# Residue replacements in a nanobody against a GntR family regulator

The target was a GntR family transcriptional regulator from Propionibacteriales. Its binding site comprised a helical surface and neighbouring loops. All structures were modelled, and every binding effect is a prediction drawn from them, not a measurement.

Target sequence: MSTPAPSDLPALRLDPASALPVAEQIQVQVVDLVTSGVLPPGRRLPPVRTLAATLGVAPGTVAKAYRGLEQEGFVETAGRNGTVVADQRVEATARTRQQLRAVLQPLLDEGMSSAEVLRLVRSVLGG

Starting nanobody, numbered sequentially along the chain: DVQLVESGGGLVQPGGSLRLSCAASESISSFHAMAWYRQGPGEQRELVAVILSYGYIYYADSVKGRFTISRDNAKNMVYLLMSNLRPEDTAVYYCNRGRLGPWGQGTQVTVSS

Computed backbone of the complex, before any changes:
């Protein structure tokens, strides 16, 4: 027997005066809840129509936010459990940071300044 | 990188109070979430409280009603006021902007008579 889906997400607070579109506000705030641990891996998100009703926004706006979260790897479709917080995105980000440090630390140890390291990173990214 | 330094821990009797501080090396107003975590002996680090940039607050059930998180963006400080402390609250307490390392040294809170 699965846990009932929640009717809202803790800590969502939409700002109508913000220049950020509502779907993006939802995305950013859900990312914060996931990365902080308020929404742990496997936690079910509310159904789109339920959250939209709670927030007073169109269901398409919430659907867009959920698609963005899934595209970025923060949530995934879990069949009959709907949309749940993905386990791999948080761990993959931590693993990637650890790998990046392993690449960059020898450069710093050999005397490259932080500014020079940042310039190198920017050049790799096409800047 | 933001440096976060925890302080204010100590030895306190059951039922006592303690205020933890988290000092940031740069502005925290752009951070959407600031949080306190704790790690007891032989345990994994667990979430204690989160405060979001717009003031919404979330507490772990084990501390709800006893702990208060707050932030002062002008001073780049985050606080955790702990009241009615219990031996089970004994841990090293860390602040972070979510679970995004690196973690600082933390501050030890010990609750014993």
């Amino acid at each position: 027997m699965s846990t009932p889906a929640p009717s809202d997400l803790p800590a969502l607070r939409l700002d109508p005066a913000s220049a950020l579109p509502v779907a993006e506000q939802i995305q950013v705030q859900v990312v914060d809840l996931v990365t902080s641990g308020v929404l742990p891996p496997g936690r079910r998100l509310p159904p789109v129509r339920t959250l939209a009703a709670t927030l007073g926004v169109a269901p398409g706006t919430v659907a867009k936010a959920y698609r963005g979260l899934e595209q970025e790897g923060f949530v995934e479709t879990a069949g009959r459990n709907g949309t749940v917080v993905a386990d791999q995105r948080v761990e993959a980000t931590a693993r990637t940071r650890q790998q990046l440090r392993a690449v960059l630390q020898p450069l710093l140890d050999e005397g490259m300044s932080s500014a020079e390291v940042l310039r190198l990173v920017r050049s790799v990214l096409g800047g | 990188d933001v440096q976060l330094v925890e302080s204010g821990g100590g030895l306190v009797q059951p039922g006592g109070s303690l205020r933890l501080s988290c000092a940031a090396s740069e502005s925290i107003s752009s951070f959407h979430a600031m949080a306190w975590y704790r790690q007891g002996p032989g345990e994994q680090r667990e979430l204690v409280a989160v405060i979001l940039s717009y003031g919404y607050i979330y507490y772990a059930d084990s501390v709800k009603g006893r702990f208060t998180i707050s932030r002062d963006n002008a001073k780049n400080m985050v606080y955790l006021l702990m009241s009615n402390l219990r031996p089970e609250d004994t841990a090293v307490y860390y602040c972070n902007r979510g679970r995004l390392g690196p973690w600082g040294q933390g501050t030890q809170v010990t609750v014993s008579s």

Initially, the binder's CDR2 lay across target Pro10, Ala11, Arg13, Gln29, Ser36 and Val38, while its CDR1 residue His32 rested on target Asp32. In the binder framework, Leu47 contacted target Gly37 and Val38, and Tyr37 hydrogen-bonded to the backbone of target Ser36. Binder Arg99, in CDR3, shared a backbone hydrogen bond with target Thr35.

## Round 1: Val50Ala, Tyr56Arg, Tyr58Ile

In CDR2, Val50 contacted target Ser36 and Val38, Tyr56 covered target Pro10 and Ala11, and Tyr58 met target Val38. Scoring these replacements suggested poorer binding. The variant could not be placed reliably, perhaps because it offered less nonpolar surface to these residues.

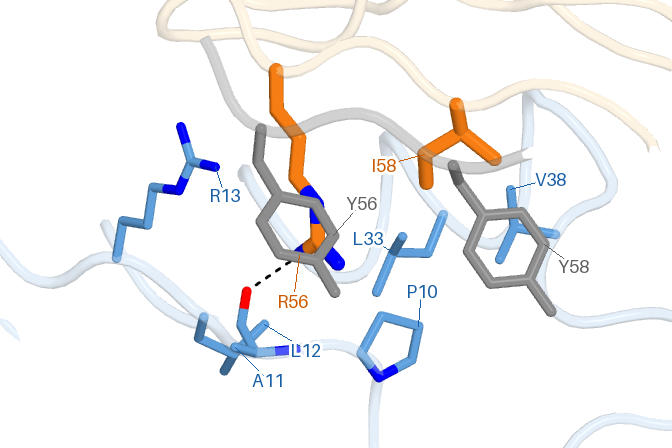
Tyr56Arg and Tyr58Ile near target Pro10, Ala11 and Val38, with old side chains gray, new ones orange and target residues blue. In every panel, a dashed line is a polar contact in that particular model; some don't hold up in repeat predictions, and the text doesn't count them.

## Round 2: Val50Phe, Tyr54Trp

Val50 lay against target Ser36 and Val38; Tyr54, also in CDR2, hydrogen-bonded to the target Ala11 backbone and contacted target Arg13 and Gln29. Versus the parent sequence, the variant was probably the weaker binder. No dependable complex emerged; the larger rings may have crowded the interface.

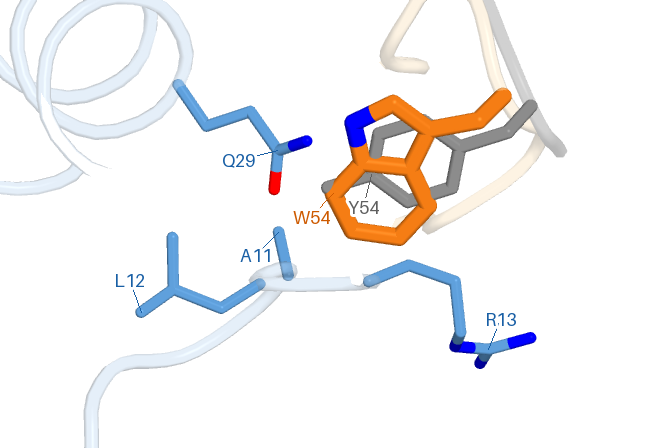
Tyr54Trp, superimposed on the parent pose, near target Ala11, Arg13 and Gln29.

## Round 3: Val50Ile, Tyr54Ala, Gly98Asn

The same CDR2 positions changed along with CDR3 Gly98, which grazed target Thr35 and Ser36. Scored against the target, the variant showed a predicted loss in affinity. Its placement was uncertain, though losing the Tyr54 contacts plausibly contributed.

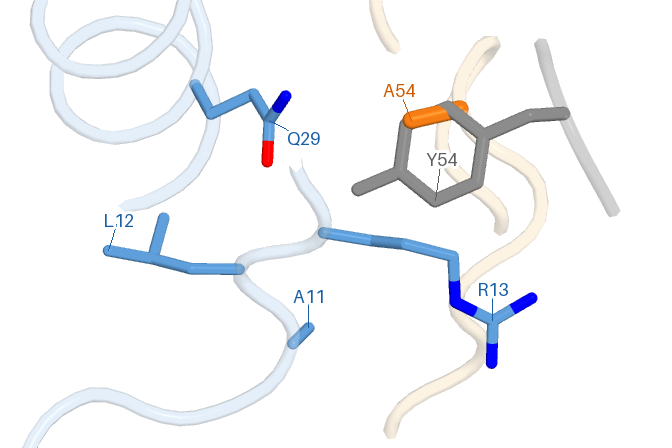
Tyr54Ala beside target Ala11, Arg13 and Gln29.

## Round 4: Tyr54Lys, Gly98Leu

Lysine replaced the ring beside target Arg13, and leucine the glycine near target Thr35 and Ser36. The prediction was a worse binder, leaving the starting design as the parent sequence. Repulsion from target Arg13 was conceivable, but no reliable model supported it.

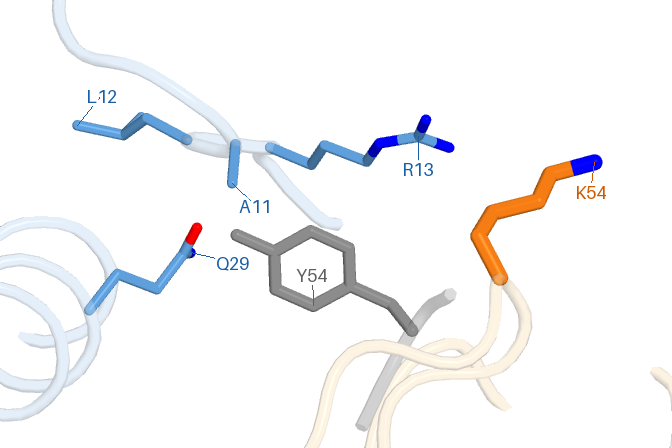
Tyr54Lys beside target Ala11, Arg13 and Gln29.

## Round 5: Ala33Pro, Tyr54Leu, Tyr56Met

CDR1 Ala33 brushed target Asp32, while the two tyrosines covered target Pro10, Ala11, Arg13 and Gln29. Scoring suggested far better binding, and the variant became the parent sequence.

The binder repositioned. Pro33 settled on target Asp32 as binder His32 left it, Leu54 reached target Gln25, Val28 and Gln29, and Met56 met target Arg13. Binder Leu52 gained contact with target Leu33, and binder Ser53 hydrogen-bonded to target Asp32 through both backbone and side chain. Leucine probably suited the helix's valine and glutamine methylenes, and proline may have stiffened CDR1, but no replacement was tested alone.

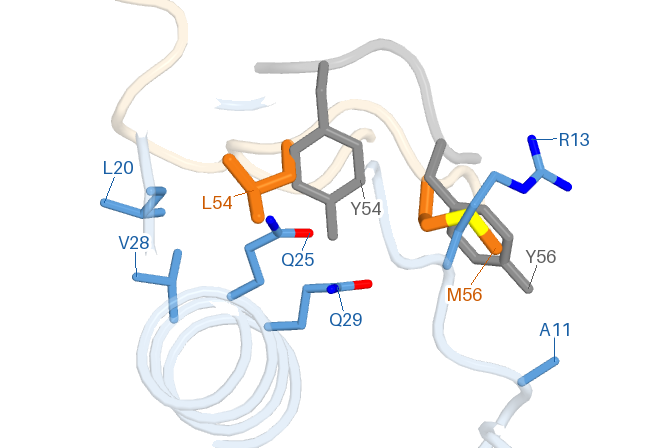
Tyr54Leu and Tyr56Met near target Arg13, Gln25, Val28 and Gln29, with the old binder superimposed on the new pose.

## Round 6: Phe31Ser, Gly101Ala

CDR1 Phe31 had no persistent target contact, and CDR3 Gly101 only skimmed target Arg95. Versus the parent sequence, this variant was probably the stronger binder, and both replacements were kept. Neither new residue engaged the target steadily, and binder Arg99 lost contact with target Gly37, so the contacts did not explain the gain.

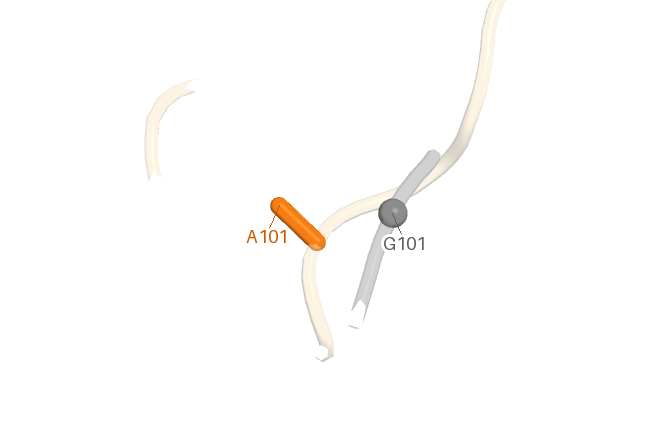
Gly101Ala, with no target residue close enough to be drawn.

## Round 7: Pro33Tyr, Ser53Arg, Arg99Leu

Pro33 and Ser53 both engaged target Asp32, and Arg99 bonded to the target Thr35 backbone. The variant showed a large computed loss in affinity. No trustworthy arrangement was found; bulky side chains probably fitted badly around the aspartate, despite arginine's complementary charge.

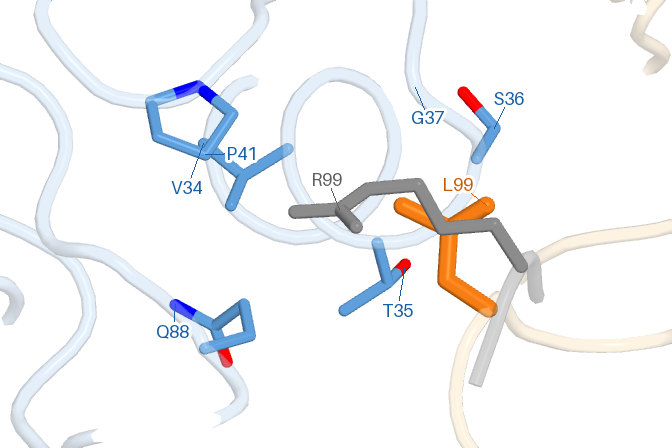
Arg99Leu, superimposed on the parent pose, near target Thr35, Ser36 and Gly37.

## Round 8: Pro33Ala, Leu54Tyr, Leu100Asp

Pro33 rested on target Asp32, and Leu54 on target Leu20, Gln25, Val28 and Gln29; CDR3 Leu100 had no steady partner. These replacements gave a much worse predicted binder. In a shifted complex, Ala33 hardly reached target Asp32, Tyr54 lay on target Leu12, Arg13 and Gln29, and Asp100 remained unengaged. The two reversions suggested that Pro33, Leu54 or both underpinned the fit against the helix.

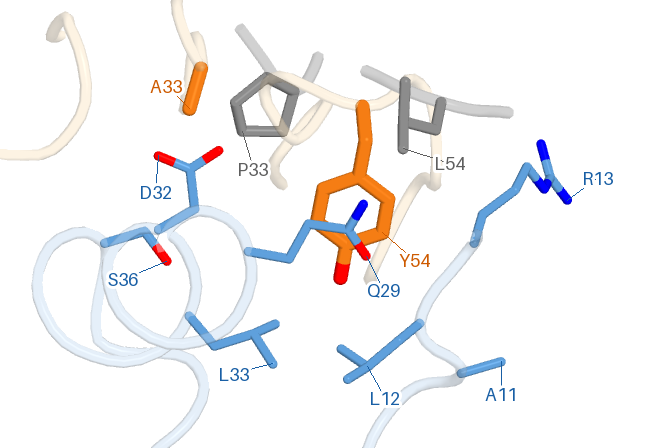
Leu54Tyr and Pro33Ala near target Leu12, Arg13, Gln29 and Asp32.

## Round 9: Ser53Glu, Tyr58Val, Leu100Gln

Ser53 bonded to target Asp32, while Tyr58 now contacted target Pro10 and Leu33 and hydrogen-bonded to the target Ala11 backbone. Leu100 had no lasting contact. Scoring suggested much poorer binding. The geometry was unresolved, but glutamate may have repelled the aspartate, and valine lacked tyrosine's reach.

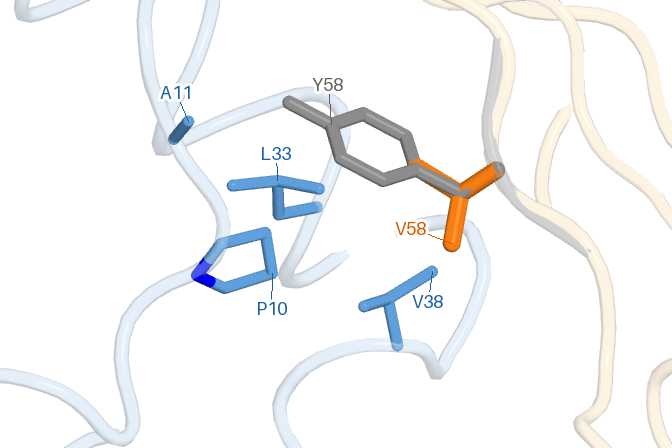
Tyr58Val, superimposed on the parent pose, near target Pro10, Ala11 and Leu33.

## Round 10: Val50Ala, Leu52Gln

Val50 now lightly touched target Ser36 and Val38, and CDR2 Leu52 lay against target Asp32 and Leu33. Versus the parent sequence, the variant was probably far weaker. Ala50 grazed only target Ser36, and Gln52 retained only target Asp32. The binder shifted: its Tyr58 gained target Val38, but its Leu54 lost target Leu20, Gln25 and Val28. A polar amide likely made a poor partner for target Leu33.

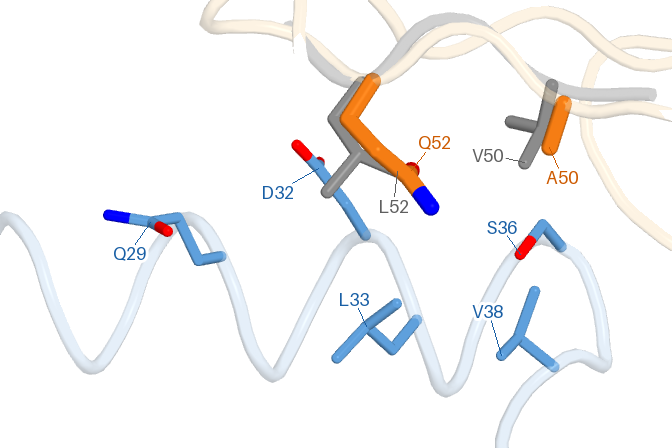
Leu52Gln and Val50Ala near target Asp32, Leu33, Ser36 and Val38.

## Round 11: Tyr58Arg, Leu100Ile

Tyr58 spanned target Pro10, Ala11 and Leu33, whereas Leu100 had no regular partner. Scored against the target, the variant showed a large predicted drop in affinity. It found no convincing placement, possibly because a charged group suited this nonpolar patch poorly.

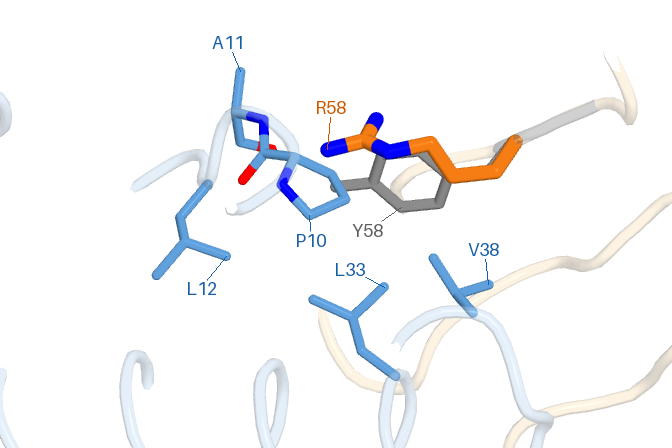
Tyr58Arg, superimposed on the parent pose, near target Pro10, Ala11 and Leu33.

## Round 12: Ser53Asp, Tyr58Val, Gly98Leu

Ser53 bonded to target Asp32, Tyr58 covered the patch around target Pro10, and Gly98 skimmed target Thr35 and Ser36. The prediction was a far worse binder. Without a reliable complex, acid–acid repulsion, loss of the ring and crowding at position 98 all remained possible causes.

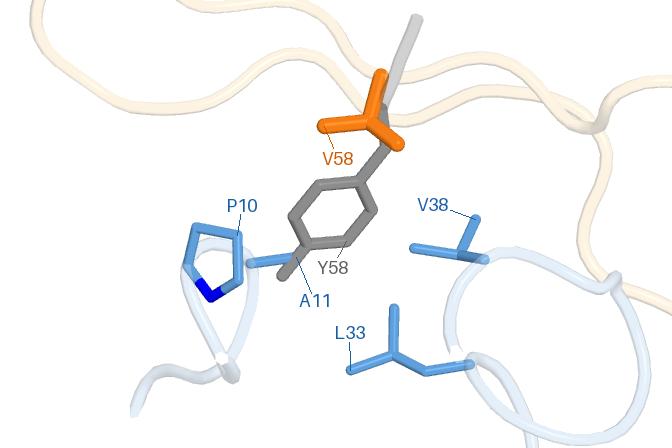
Tyr58Val beside target Pro10, Ala11, Leu33 and Val38.

## Round 13: Leu54Ala, Gly98Asn

Leu54 contacted target Leu20, Gln25, Val28 and Gln29, and Gly98 bordered target Thr35 and Ser36. Scoring suggested poorer binding.

After a shift, Ala54 kept target Gln29 and bonded through its backbone to target Arg13. Asn98 hydrogen-bonded to target Thr35 and the target Asp32 backbone, while binder Arg99 bonded to the target Val34 backbone and touched target Val90. The new polar bonds, which carry a cost in displaced water, apparently did not repay the lost leucine packing.

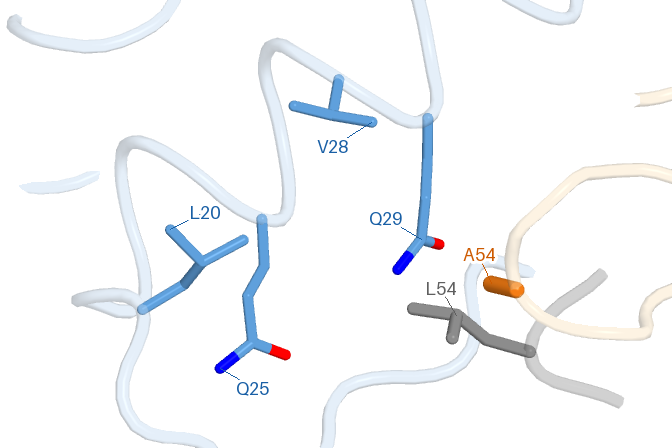
Leu54Ala beside target Leu20, Gln25, Val28 and Gln29.

## Round 14: Ser30Gly, Met56Gly

CDR1 Ser30 made no sustained contact, and Met56 leaned on target Arg13. Versus the parent sequence, the variant was probably the stronger binder, and it was carried forward.

Gly30 remained unengaged, and Gly56 just brushed target Ala11 and Arg13. Binder Leu52 gained target Ala11, while binder Tyr58 traded its target Ala11 hydrogen bond and Leu33 contact for target Val38. Removing the methionine side chain may have let CDR2 settle differently, although a contribution from Gly30 was not excluded.

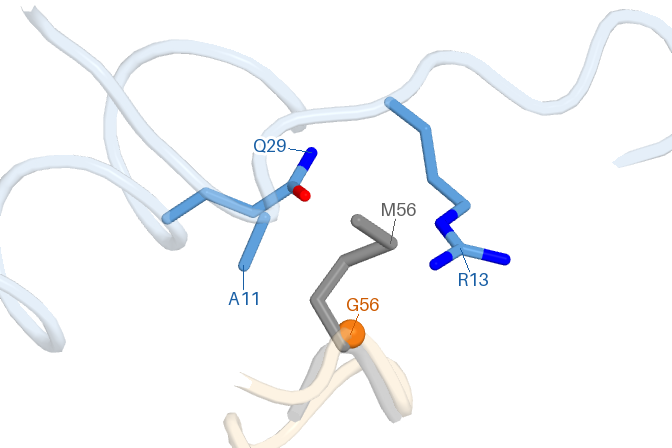
Met56Gly near target Ala11, Arg13 and Gln29.

## Round 15: Leu52Arg, Tyr58Trp

Leu52 contacted target Ala11, Asp32 and Leu33, and Tyr58 lay on target Pro10 and Val38. The variant showed a large modelled loss in affinity. The binder moved, neither new residue held a steady contact, and its Leu54 lost target Gln25. Added charge and bulk probably mismatched this largely nonpolar surface.

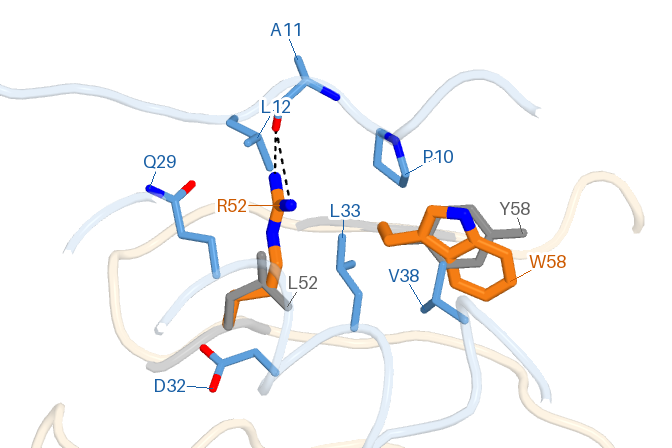
Leu52Arg and Tyr58Trp near target Pro10, Asp32, Leu33 and Val38, with the old binder superimposed on the new pose.

## Round 16: Tyr58Ile, Arg99Leu

Tyr58 touched target Pro10 and Val38; Arg99 bonded to target Thr35 and sat near the like-charged target Arg89. These replacements gave a worse predicted binder. Ile58 contacted target Pro10, Ala11 and Val38, and Leu99 kept the backbone bond while resting on target Thr35 and Ser36. With packing preserved and a like-charge pairing removed, the contacts left the loss unexplained.

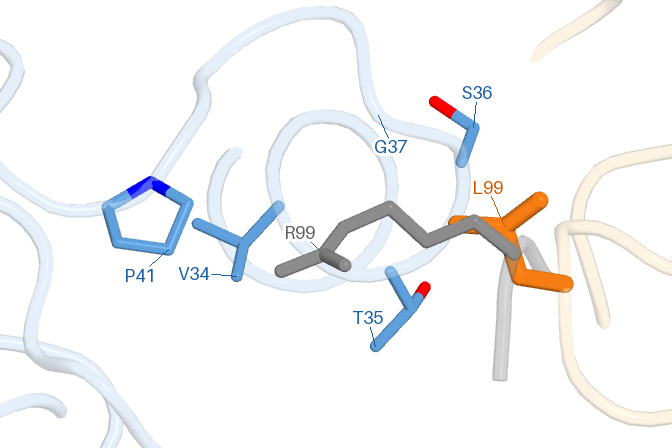
Arg99Leu near target Thr35, Ser36 and Gly37.

## Round 17: Leu52Phe, Ile57Val, Gly98Val

Leu52 sat against target Ala11, Asp32 and Leu33, CDR2 Ile57 grazed target Ala11, and Gly98 skimmed target Thr35 and Ser36. Scoring suggested far poorer binding. Phe52 and Val57 kept the same partners, and Val98 pressed on target Ser36. However, the binder shifted, its Tyr37 losing the bond to target Ser36 and its Leu47 leaving target Val38. Extra bulk at position 52 or 98 may have levered the framework away.

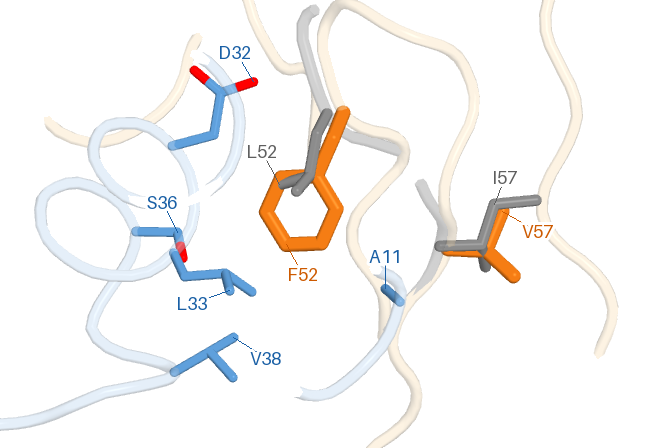
Leu52Phe and Ile57Val near target Ala11, Asp32 and Leu33, with the old binder superimposed on the new pose.

## The resulting design

The best design came from round 14 and was predicted to bind far better than the start, with a confidently modelled interface. It carried Ser30Gly, Phe31Ser, Ala33Pro, Tyr54Leu, Tyr56Gly and Gly101Ala.

Final sequence: DVQLVESGGGLVQPGGSLRLSCAASESISGSHPMAWYRQGPGEQRELVAVILSLGGIYYADSVKGRFTISRDNAKNMVYLLMSNLRPEDTAVYYCNRGRLAPWGQGTQVTVSS

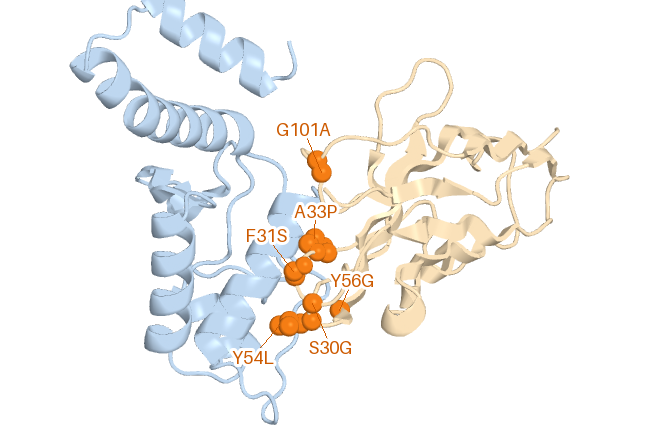
The whole final complex, with the target pale blue, the binder pale orange and side chains that differ from the start as orange spheres.

## What the predictions favored

The predictions favored an interface centred on CDR2: binder Leu54 against target Leu20, Gln25, Val28 and Gln29, binder Leu52 against target Ala11, Asp32 and Leu33, and the binder Tyr58 ring on target Pro10 and Val38. Target Asp32 was best served by compact binder residues, the hydrogen-bond donor Ser53 and the rigid Pro33. Binder Tyr37, Leu47, Val50 and the Arg99 backbone held the target stretch from Thr35 to Val38, while binder Leu100 reached target Gln88 and Arg89. Glycine was favored at binder positions 56 and 98.

The predictions disfavored designs with charge at binder position 53, polar or larger residues at 52, tyrosine or alanine in place of Leu54, any tested substitute for Tyr58, or a side chain at 98. Because replacements always came in combination, these preferences remain inferences. Overall, medium-sized nonpolar side chains fitted to the helix appeared to matter more than additional hydrogen bonds.